The site on the carrier domain of Preu3, a non-reducing polyketide synthase from Preussia isomera, posed a mixed chemical problem: an antibody Fv had to cover exposed leucine and methionine side chains while accommodating the carboxylates around them. All structures and binding effects reported here were computed, not measured.

Target: VDYLAQVKALLHKVSDVPIDTIQKDSTLDDLGIDSLMVMEVQTEVHSEFQLTIPNKDWATLETPGKLAEYLAKTL

Starting design: VH: QVQLQQPGAELVKPGASVKLSCKASGYTLTRYISNWVKQRPGQGLEWIGNIHLRIGNTNYNEKFKRKATLTVDTSSSTAYMQLSSLTSDDSAVYYCVRDSPERVHFAYWGQGTLVTVSA VL: DIVMTQAAPSVSVTPGESVSISCRSSKSLLLSIGRSSLYWFLQRPGQSPQLLIYRASKRLSGVPDRFSGSGSGTAFTLRISRVEAEDVGVYYCLQTKELPVTFGAGTKLELK

The two are predicted to dock like this:
Amino acid sequence: VDYLAQVKALLHKVSDVPIDTIQKDSTLDDLGIDSLMVMEVQTEVHSEFQLTIPNKDWATLETPGKLAEYLAKTL
Amino acid sequence: QVQLQQPGAELVKPGASVKLSCKASGYTLTRYISNWVKQRPGQGLEWIGNIHLRIGNTNYNEKFKRKATLTVDTSSSTAYMQLSSLTSDDSAVYYCVRDSPERVHFAYWGQGTLVTVSA
Amino acid sequence: DIVMTQAAPSVSVTPGESVSISCRSSKSLLLSIGRSSLYWFLQRPGQSPQLLIYRASKRLSGVPDRFSGSGSGTAFTLRISRVEAEDVGVYYCLQTKELPVTFGAGTKLELK
Repeated sequence: VDYLAQVKALLHKVSDVPIDTIQKDSTLDDLGIDSLMVMEVQTEVHSEFQLTIPNKDWATLETPGKLAEYLAKTL
Repeated sequence: QVQLQQPGAELVKPGASVKLSCKASGYTLTRYISNWVKQRPGQGLEWIGNIHLRIGNTNYNEKFKRKATLTVDTSSSTAYMQLSSLTSDDSAVYYCVRDSPERVHFAYWGQGTLVTVSA
Repeated sequence: DIVMTQAAPSVSVTPGESVSISCRSSKSLLLSIGRSSLYWFLQRPGQSPQLLIYRASKRLSGVPDRFSGSGSGTAFTLRISRVEAEDVGVYYCLQTKELPVTFGAGTKLELK
């Protein structure tokens, strides 16, 4: 399963940044995702993967690549 | 256009609790986050926290974590804020605030509920 | 917490002239796509706050073009040209870069 593609689609949905500009090493800042939009990202991860990521782990998931790796290890 | 309906006023006694409501009308639900803001008379604005109207997760400003409890009734799409152990410092206008469908933060404000804490 | 500072508690302006209102943040509000997480509001007497400017420089639909926002990083300005009586009220800035989101203390605009 290509979690990176799914993560990019999810981040596009939240940010409205074109999906083809989203790179695996893009930061949330690169994607224009501010503190209020982080709640939307968390919600989309919950909806799509039935997964609630602990807050401590969220602090390390600063890029699409890291989130995709986390999903691969956890799912 | 979105209208956020809040009761106009609540008069409460010190030590009591009050539950404030916020219901959206004219709104196709495309943004689910409801923010709450406090404004004491003649003073500035403070963010209390927010809640996701569909799944109920919350963020709180630490200043209000022991004062405010945010909940939602998903069947009516109504957000609630309960304020506990009321003191005169809690006398303020409380606004509910939402993003526009285009994710413009804080675009829609309710009229506010004036809470007066009086013996 | 990010502290938002509006150094002037009030400004006075002659109708038809221009005024600028400043807001500074204790940390950079810049996102790398060129947006700053900075918002401007007007609260007219007896009313709820009304959003004017989002992302530092973008006017909300329906806001007159005599309102403009500028600045980036830690220093921001709201400029109001050809000030009218309806512009009287308190202007607040808000940052959304970090939780808790925080407002400036406000700057009251008065007519001379």

Numbering runs sequentially along each chain. Binder residues are marked HC (heavy chain) or LC (light chain), and unmarked residues belong to the target. Each round modified the incumbent, the best design so far, and was compared with it.

In round 1, HC I33V (CDR-H1) with LC T96S (CDR-L3) was expected to strengthen binding. HC Val33 kept Met39 but gave up Glu40, while LC Ser96 preserved the threonine's hydrogen bonds to Asp34 and Ser35. The smaller side chains may have eased the fit, and both were carried forward.

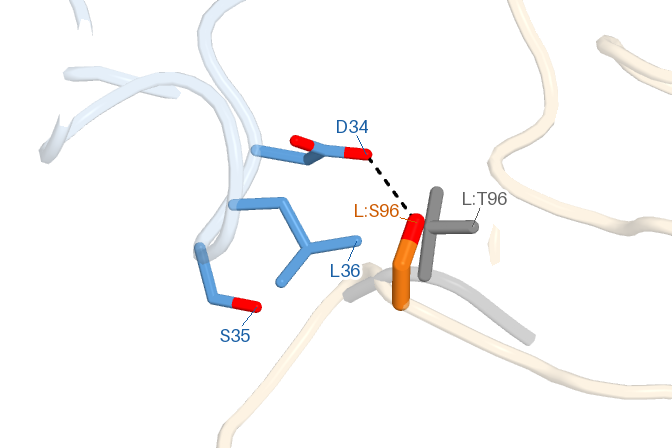
LC T96S beside Asp34, Ser35 and Leu36, with the old side chain gray, the new one orange and target residues blue. In every panel, a dashed line is a polar contact in that particular model; only those that persist from model to model count as bonds in the text.

As modelled, LC S96N in round 2 was a large loss for binding. Asparagine kept a hydrogen bond to Ser35 but lost Asp34 and the backbone pairing with Ser35, suggesting that a small hydroxyl fitted better than a longer amide.

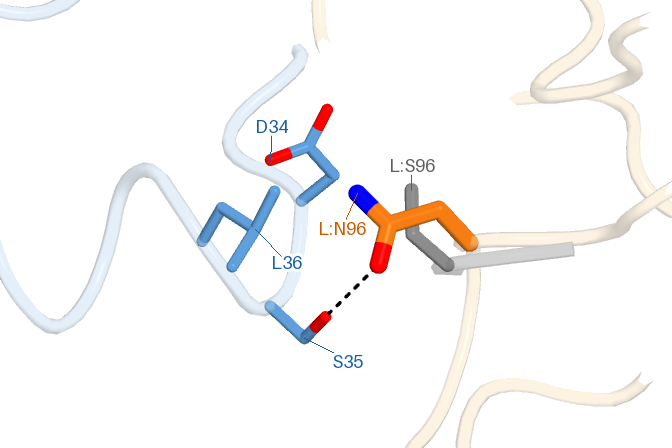
LC S96N with Asp34, Ser35 and Leu36.

Round 3, HC R31N (CDR-H1) with LC R35V (CDR-L1), was predicted to weaken binding. The HC replacement removed a salt bridge to Glu40, and the LC replacement a hydrogen bond to the Ser15 backbone. Either loss could have been responsible.

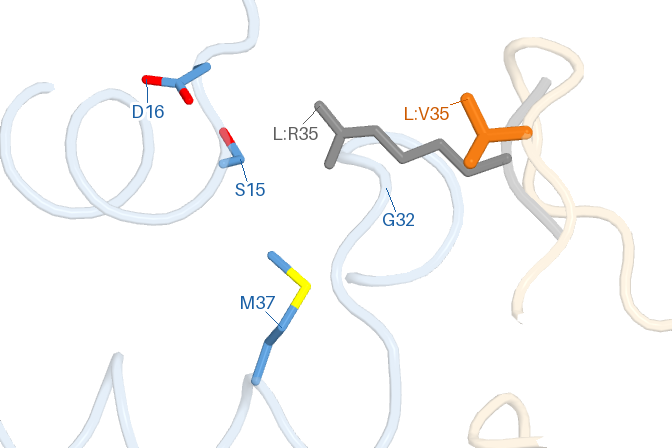
LC R35V with Ser15, Asp16, Gly32 and Met37.

The expectation for round 4, HC R31H with HC I55V (CDR-H2), was weaker binding. Histidine did not maintain the Glu40 salt bridge, and the shorter valine reached Thr52 but no longer His46.

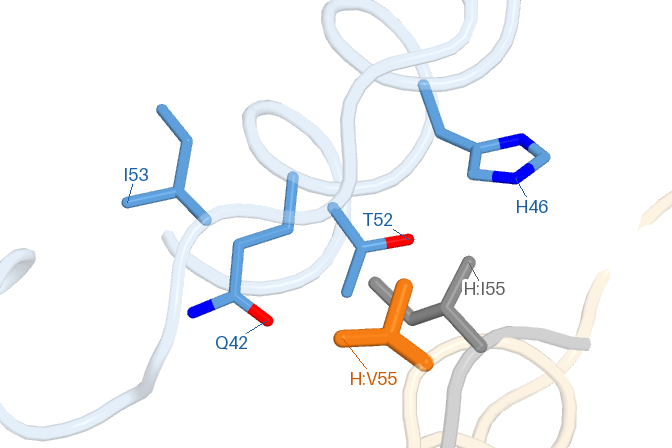
HC I55V with Gln42, His46, Thr52 and Ile53.

In round 5, LC S32Q with LC I33L (both CDR-L1) made little computed difference, and the incumbent stayed. Glutamine lost the hydrogen bond to Asp30 but retained the backbone pairing with Asp29. Leucine left Gly32 but still covered Val17.

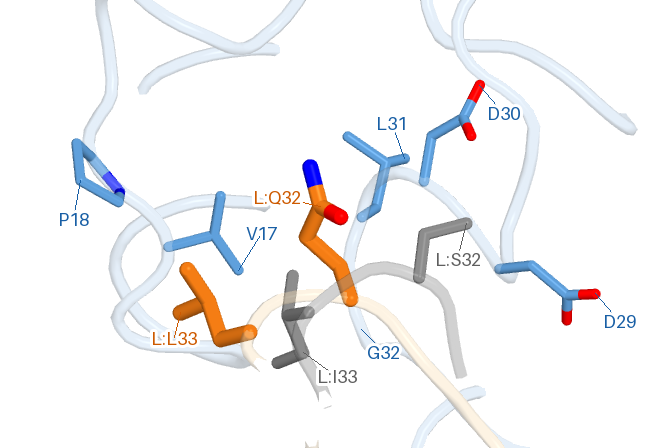
LC S32Q and I33L with Val17, Asp29, Asp30 and Gly32.

Round 6, HC N35H (CDR-H1) with LC R35K, weakened predicted binding. Histidine met Leu36 more fully than asparagine had, whereas lysine lost the hydrogen bond to the Ser15 backbone. Their contributions could not be separated.

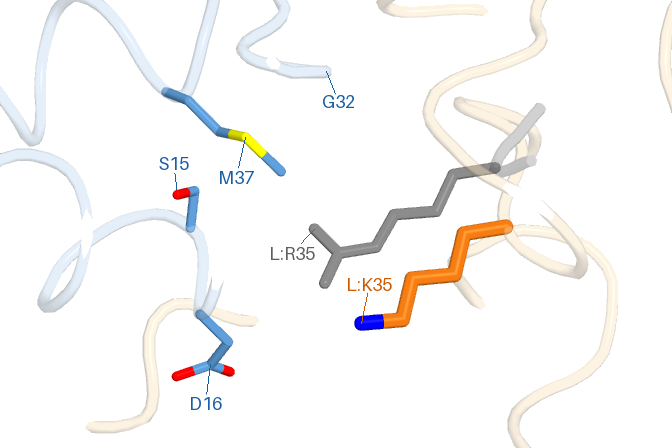
LC R35K with Ser15, Asp16, Gly32 and Met37.

In round 7, LC L31I (CDR-L1) with LC S32E was expected to reduce affinity. Isoleucine kept Gly32 but lost Asp29, and glutamate lost the hydrogen bonds to Asp29 and Asp30. A carboxylate was plausibly repelled by these aspartates.

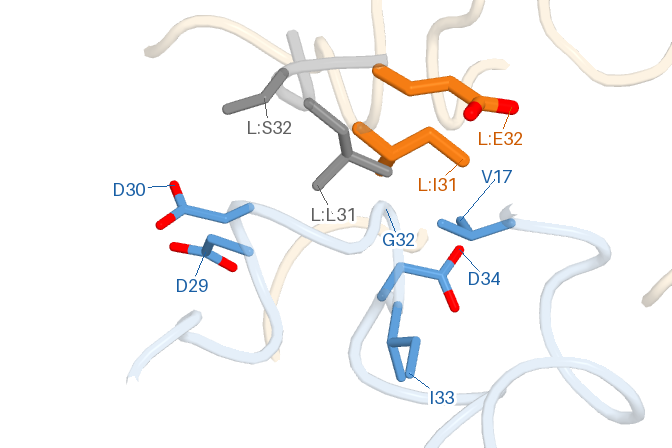
LC L31I and S32E with Asp29, Asp30, Gly32 and Asp34.

By computation, HC H52F (CDR-H2) in round 8 was a major setback for binding. Phenylalanine lay against Met39 and Gln42 but could not reproduce histidine's hydrogen bond to Thr43, and HC Tyr32 also lost Thr43. The position appeared to need a compact, polar ring.

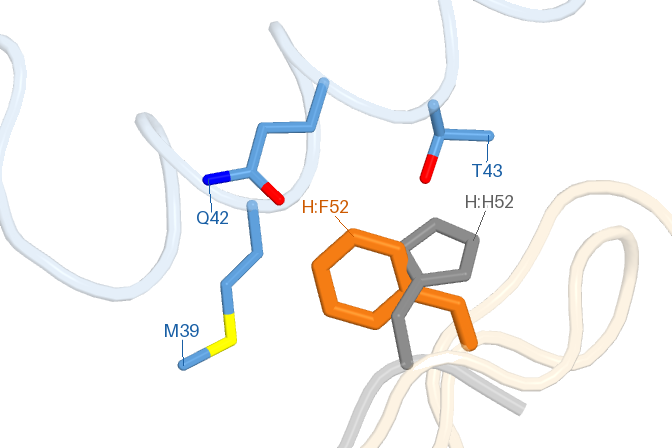
HC H52F with Met39, Gln42 and Thr43.

Round 9, HC N59M (CDR-H2) with LC S32K, was predicted to weaken binding. Methionine added nonpolar contact with Val38 and Met39, and lysine formed a salt bridge to Asp30. However, the backbone pairing with Asp29 disappeared, as it had with glutamate, and may have outweighed these additions.

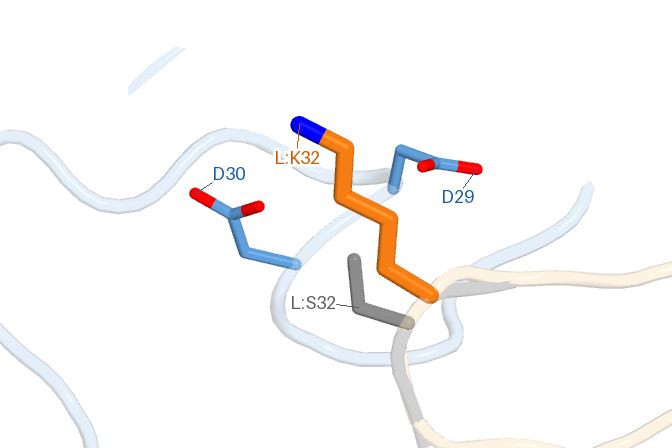
LC S32K with Asp29 and Asp30.

The expectation for round 10, LC S37R (CDR-L1), was much weaker binding. Arginine exchanged serine's hydrogen bond to Asp34 for a salt bridge and bonded to the Gly32 backbone. Contacts with Val17, Thr43 and Thr52 were lost elsewhere, suggesting that its bulk shifted the Fv despite the complementary charge.

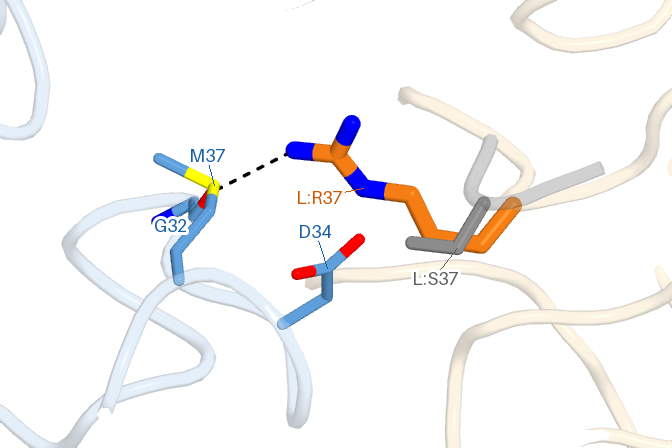
LC S37R with Gly32, Asp34 and Met37.

As modelled, HC N57R (CDR-H2) with LC I33G in round 11 was a large loss. Arginine retained asparagine's hydrogen bonds to Gln42, Ile53 and Asn55, but neighboring HC Thr58 lost its bond to Asn55. Glycine abandoned Val17 and Gly32 and probably loosened its loop. Either replacement could have done the damage.

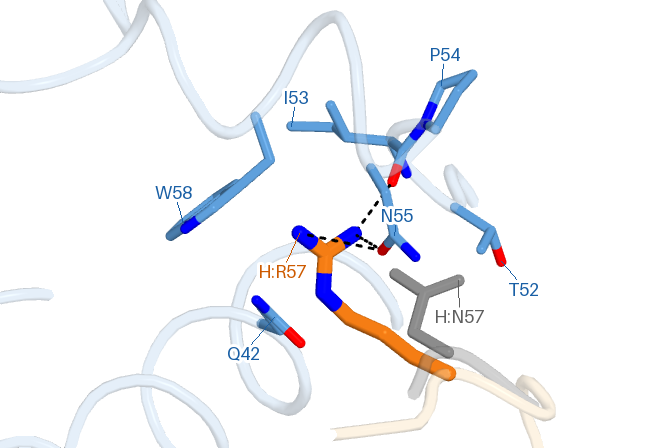
HC N57R with Gln42, Ile53, Asn55 and Trp58.

In round 12, LC S32Y left predicted binding about unchanged and was not kept. Tyrosine preserved the Asp29 backbone pairing, gave up the Asp30 hydrogen bond and took over Val17 from LC Ile33, apparently an even exchange.

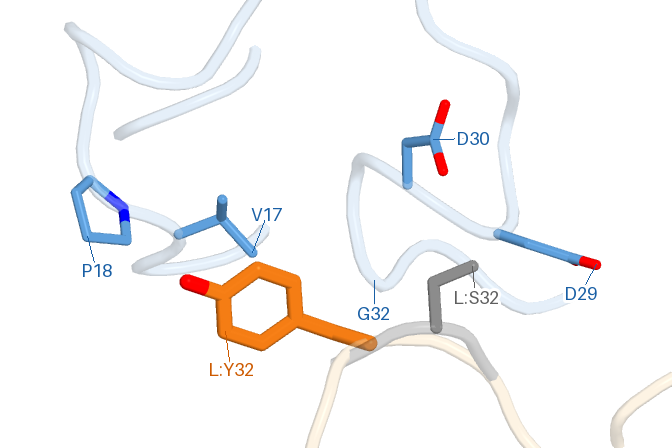
LC S32Y with Val17, Asp29 and Asp30.

In round 13, LC S32N was expected to leave binding much as it was, and serine remained. The amide maintained the bond to Asp30, and the backbone still paired with Asp29.

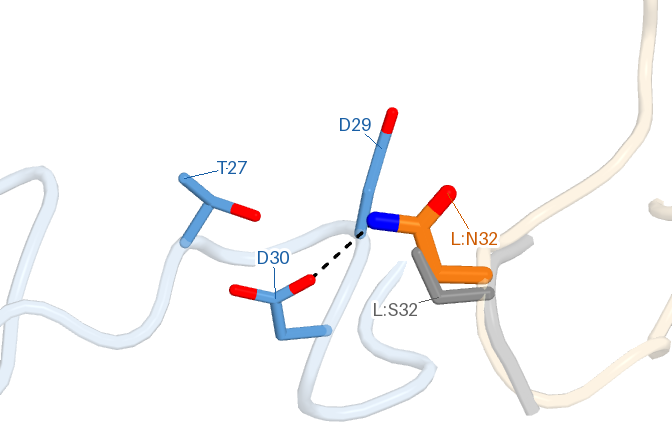
LC S32N with Thr27, Asp29 and Asp30.

Round 14, HC R54L (CDR-H2) with LC S32G, was a computed gain for binding, and both replacements entered the incumbent. Leucine lost arginine's contact with His46, and glycine kept only the Asp29 backbone pairing. Nearby, LC Leu31 gained Asp34 and LC Arg35 gained Gly32, so CDR-L1 may have settled closer, although neither replacement was tested alone.

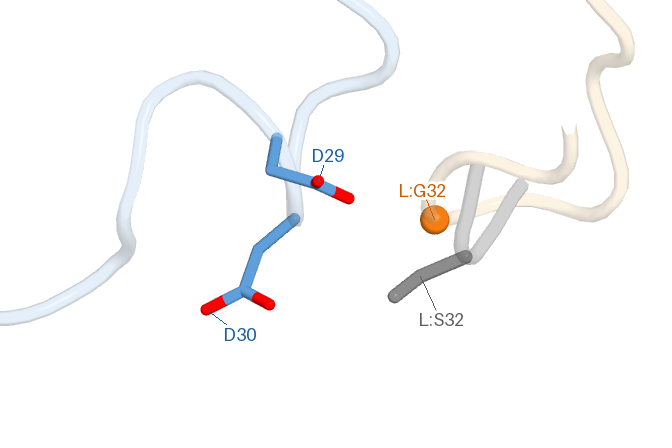
LC S32G with Asp29 and Asp30.

Round 15, HC R103S (CDR-H3) with LC R35K, left predicted binding roughly unchanged and was not retained. Serine forfeited salt bridges to Glu40 and Glu44 and a bond to the Lys13 backbone, while lysine lost the bonds to the Ser15 and Gly32 backbones. The contacts did not explain why this cost so little.

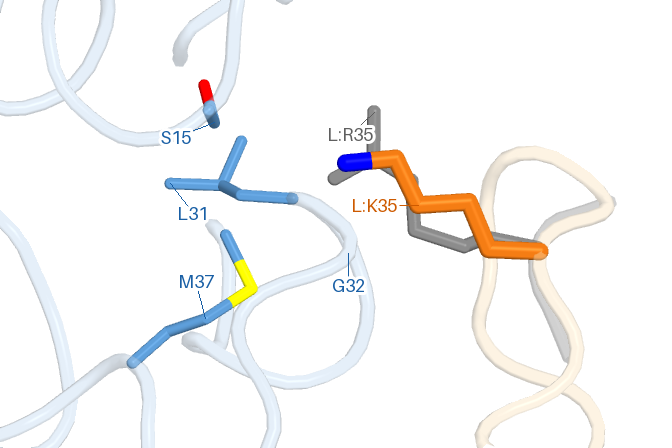
LC R35K with Ser15, Leu31, Gly32 and Met37.

The expectation for round 16, LC L30V (CDR-L1) with LC I33V, was little change, and the incumbent stood. LC position 30 only grazed Asp29 with either side chain. LC Val33 lost Gly32 but kept Val17, which apparently sufficed.

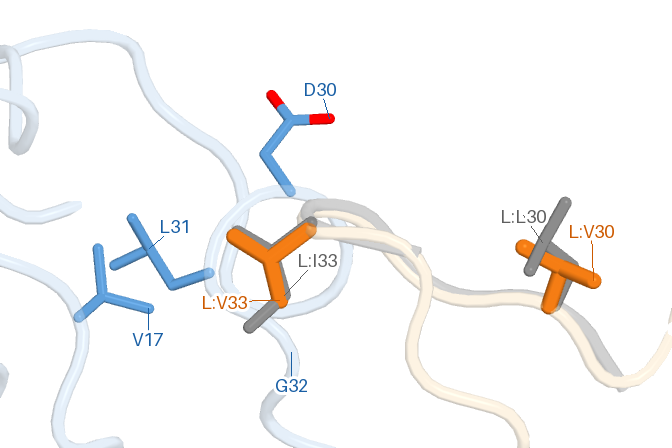
LC I33V and L30V with Val17, Asp30, Leu31 and Gly32.

As modelled, HC D99L (CDR-H3) in round 17 was a gain for binding, and it was carried forward. Aspartate had placed a negative charge close to Glu40, whereas leucine rested against that side chain. Relief of repulsion was the likely cause, and the gain came despite HC Arg31 losing its Glu40 salt bridge.

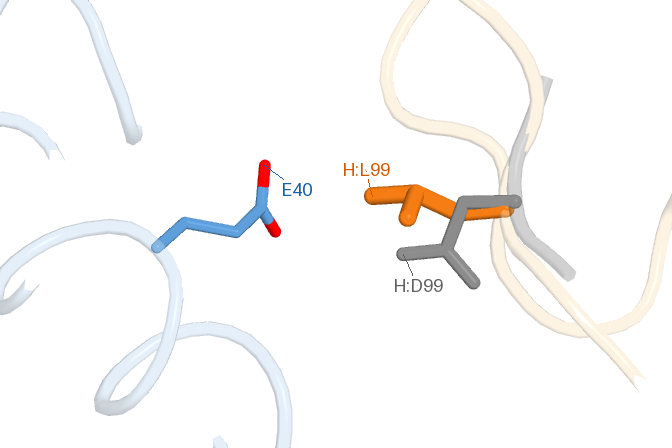
HC D99L with Glu40.

Round 18, HC I55E with LC R35F, was predicted to weaken binding sharply and was rejected. Glutamate kept Thr52 but lost Gln42 and His46, putting charge where a hydrocarbon had fitted. Phenylalanine could not donate arginine's hydrogen bonds to the Ser15 and Gly32 backbones. Both may have contributed.

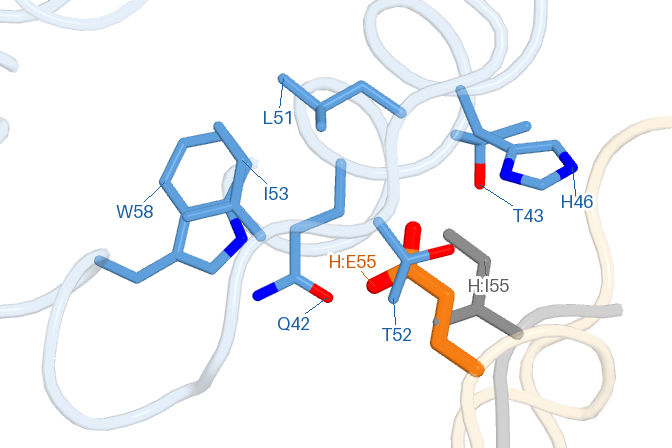
HC I55E with Gln42, Thr43, His46 and Thr52.

The best design overall came from round 17 and carried HC I33V, R54L and D99L with LC S32G and T96S. It was predicted to bind far better than the starting design, with a confidently modelled interface.

Final design: VH: QVQLQQPGAELVKPGASVKLSCKASGYTLTRYVSNWVKQRPGQGLEWIGNIHLLIGNTNYNEKFKRKATLTVDTSSSTAYMQLSSLTSDDSAVYYCVRLSPERVHFAYWGQGTLVTVSA VL: DIVMTQAAPSVSVTPGESVSISCRSSKSLLLGIGRSSLYWFLQRPGQSPQLLIYRASKRLSGVPDRFSGSGSGTAFTLRISRVEAEDVGVYYCLQSKELPVTFGAGTKLELK

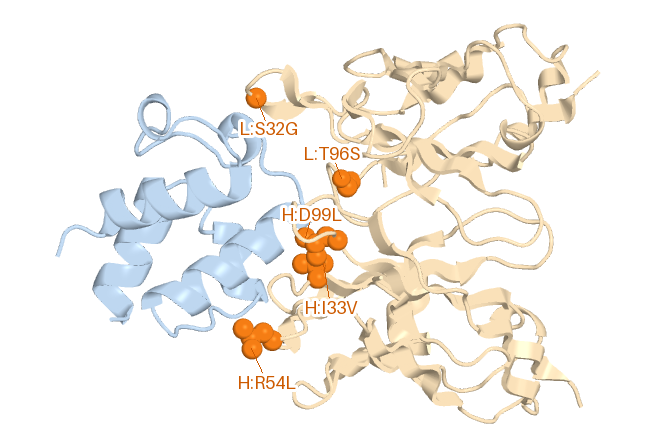
The final complex, with the target pale blue, the binder pale orange and side chains differing from the start as orange spheres.

The predictions favored small hydroxyl side chains at LC 37 and LC 96 around Asp34 and Ser35, histidine at HC 52 against Thr43, and neutral leucine at HC 99 beside Glu40. The best model covered Leu36 with HC His105 and HC Phe106, and Met39 with HC Val33. It also retained HC Ile55 against His46 and Thr52, HC Asn57 bonded to Gln42 and Asn55, and an aliphatic residue at LC 33 against Val17, although these were varied only in pairs. LC 32 tolerated diverse uncharged residues that preserved the backbone pairing with Asp29. LC Arg35 and HC Arg103 made polar contacts but could be replaced together at little predicted cost.

The computed results argued against larger side chains at LC 37 and LC 96, phenylalanine at HC 52, an acid at HC 99 and, less certainly, charge at LC 32 or HC 55. On this acidic surface, they favored removing repulsion and preserving close hydrogen bonds over adding salt bridges.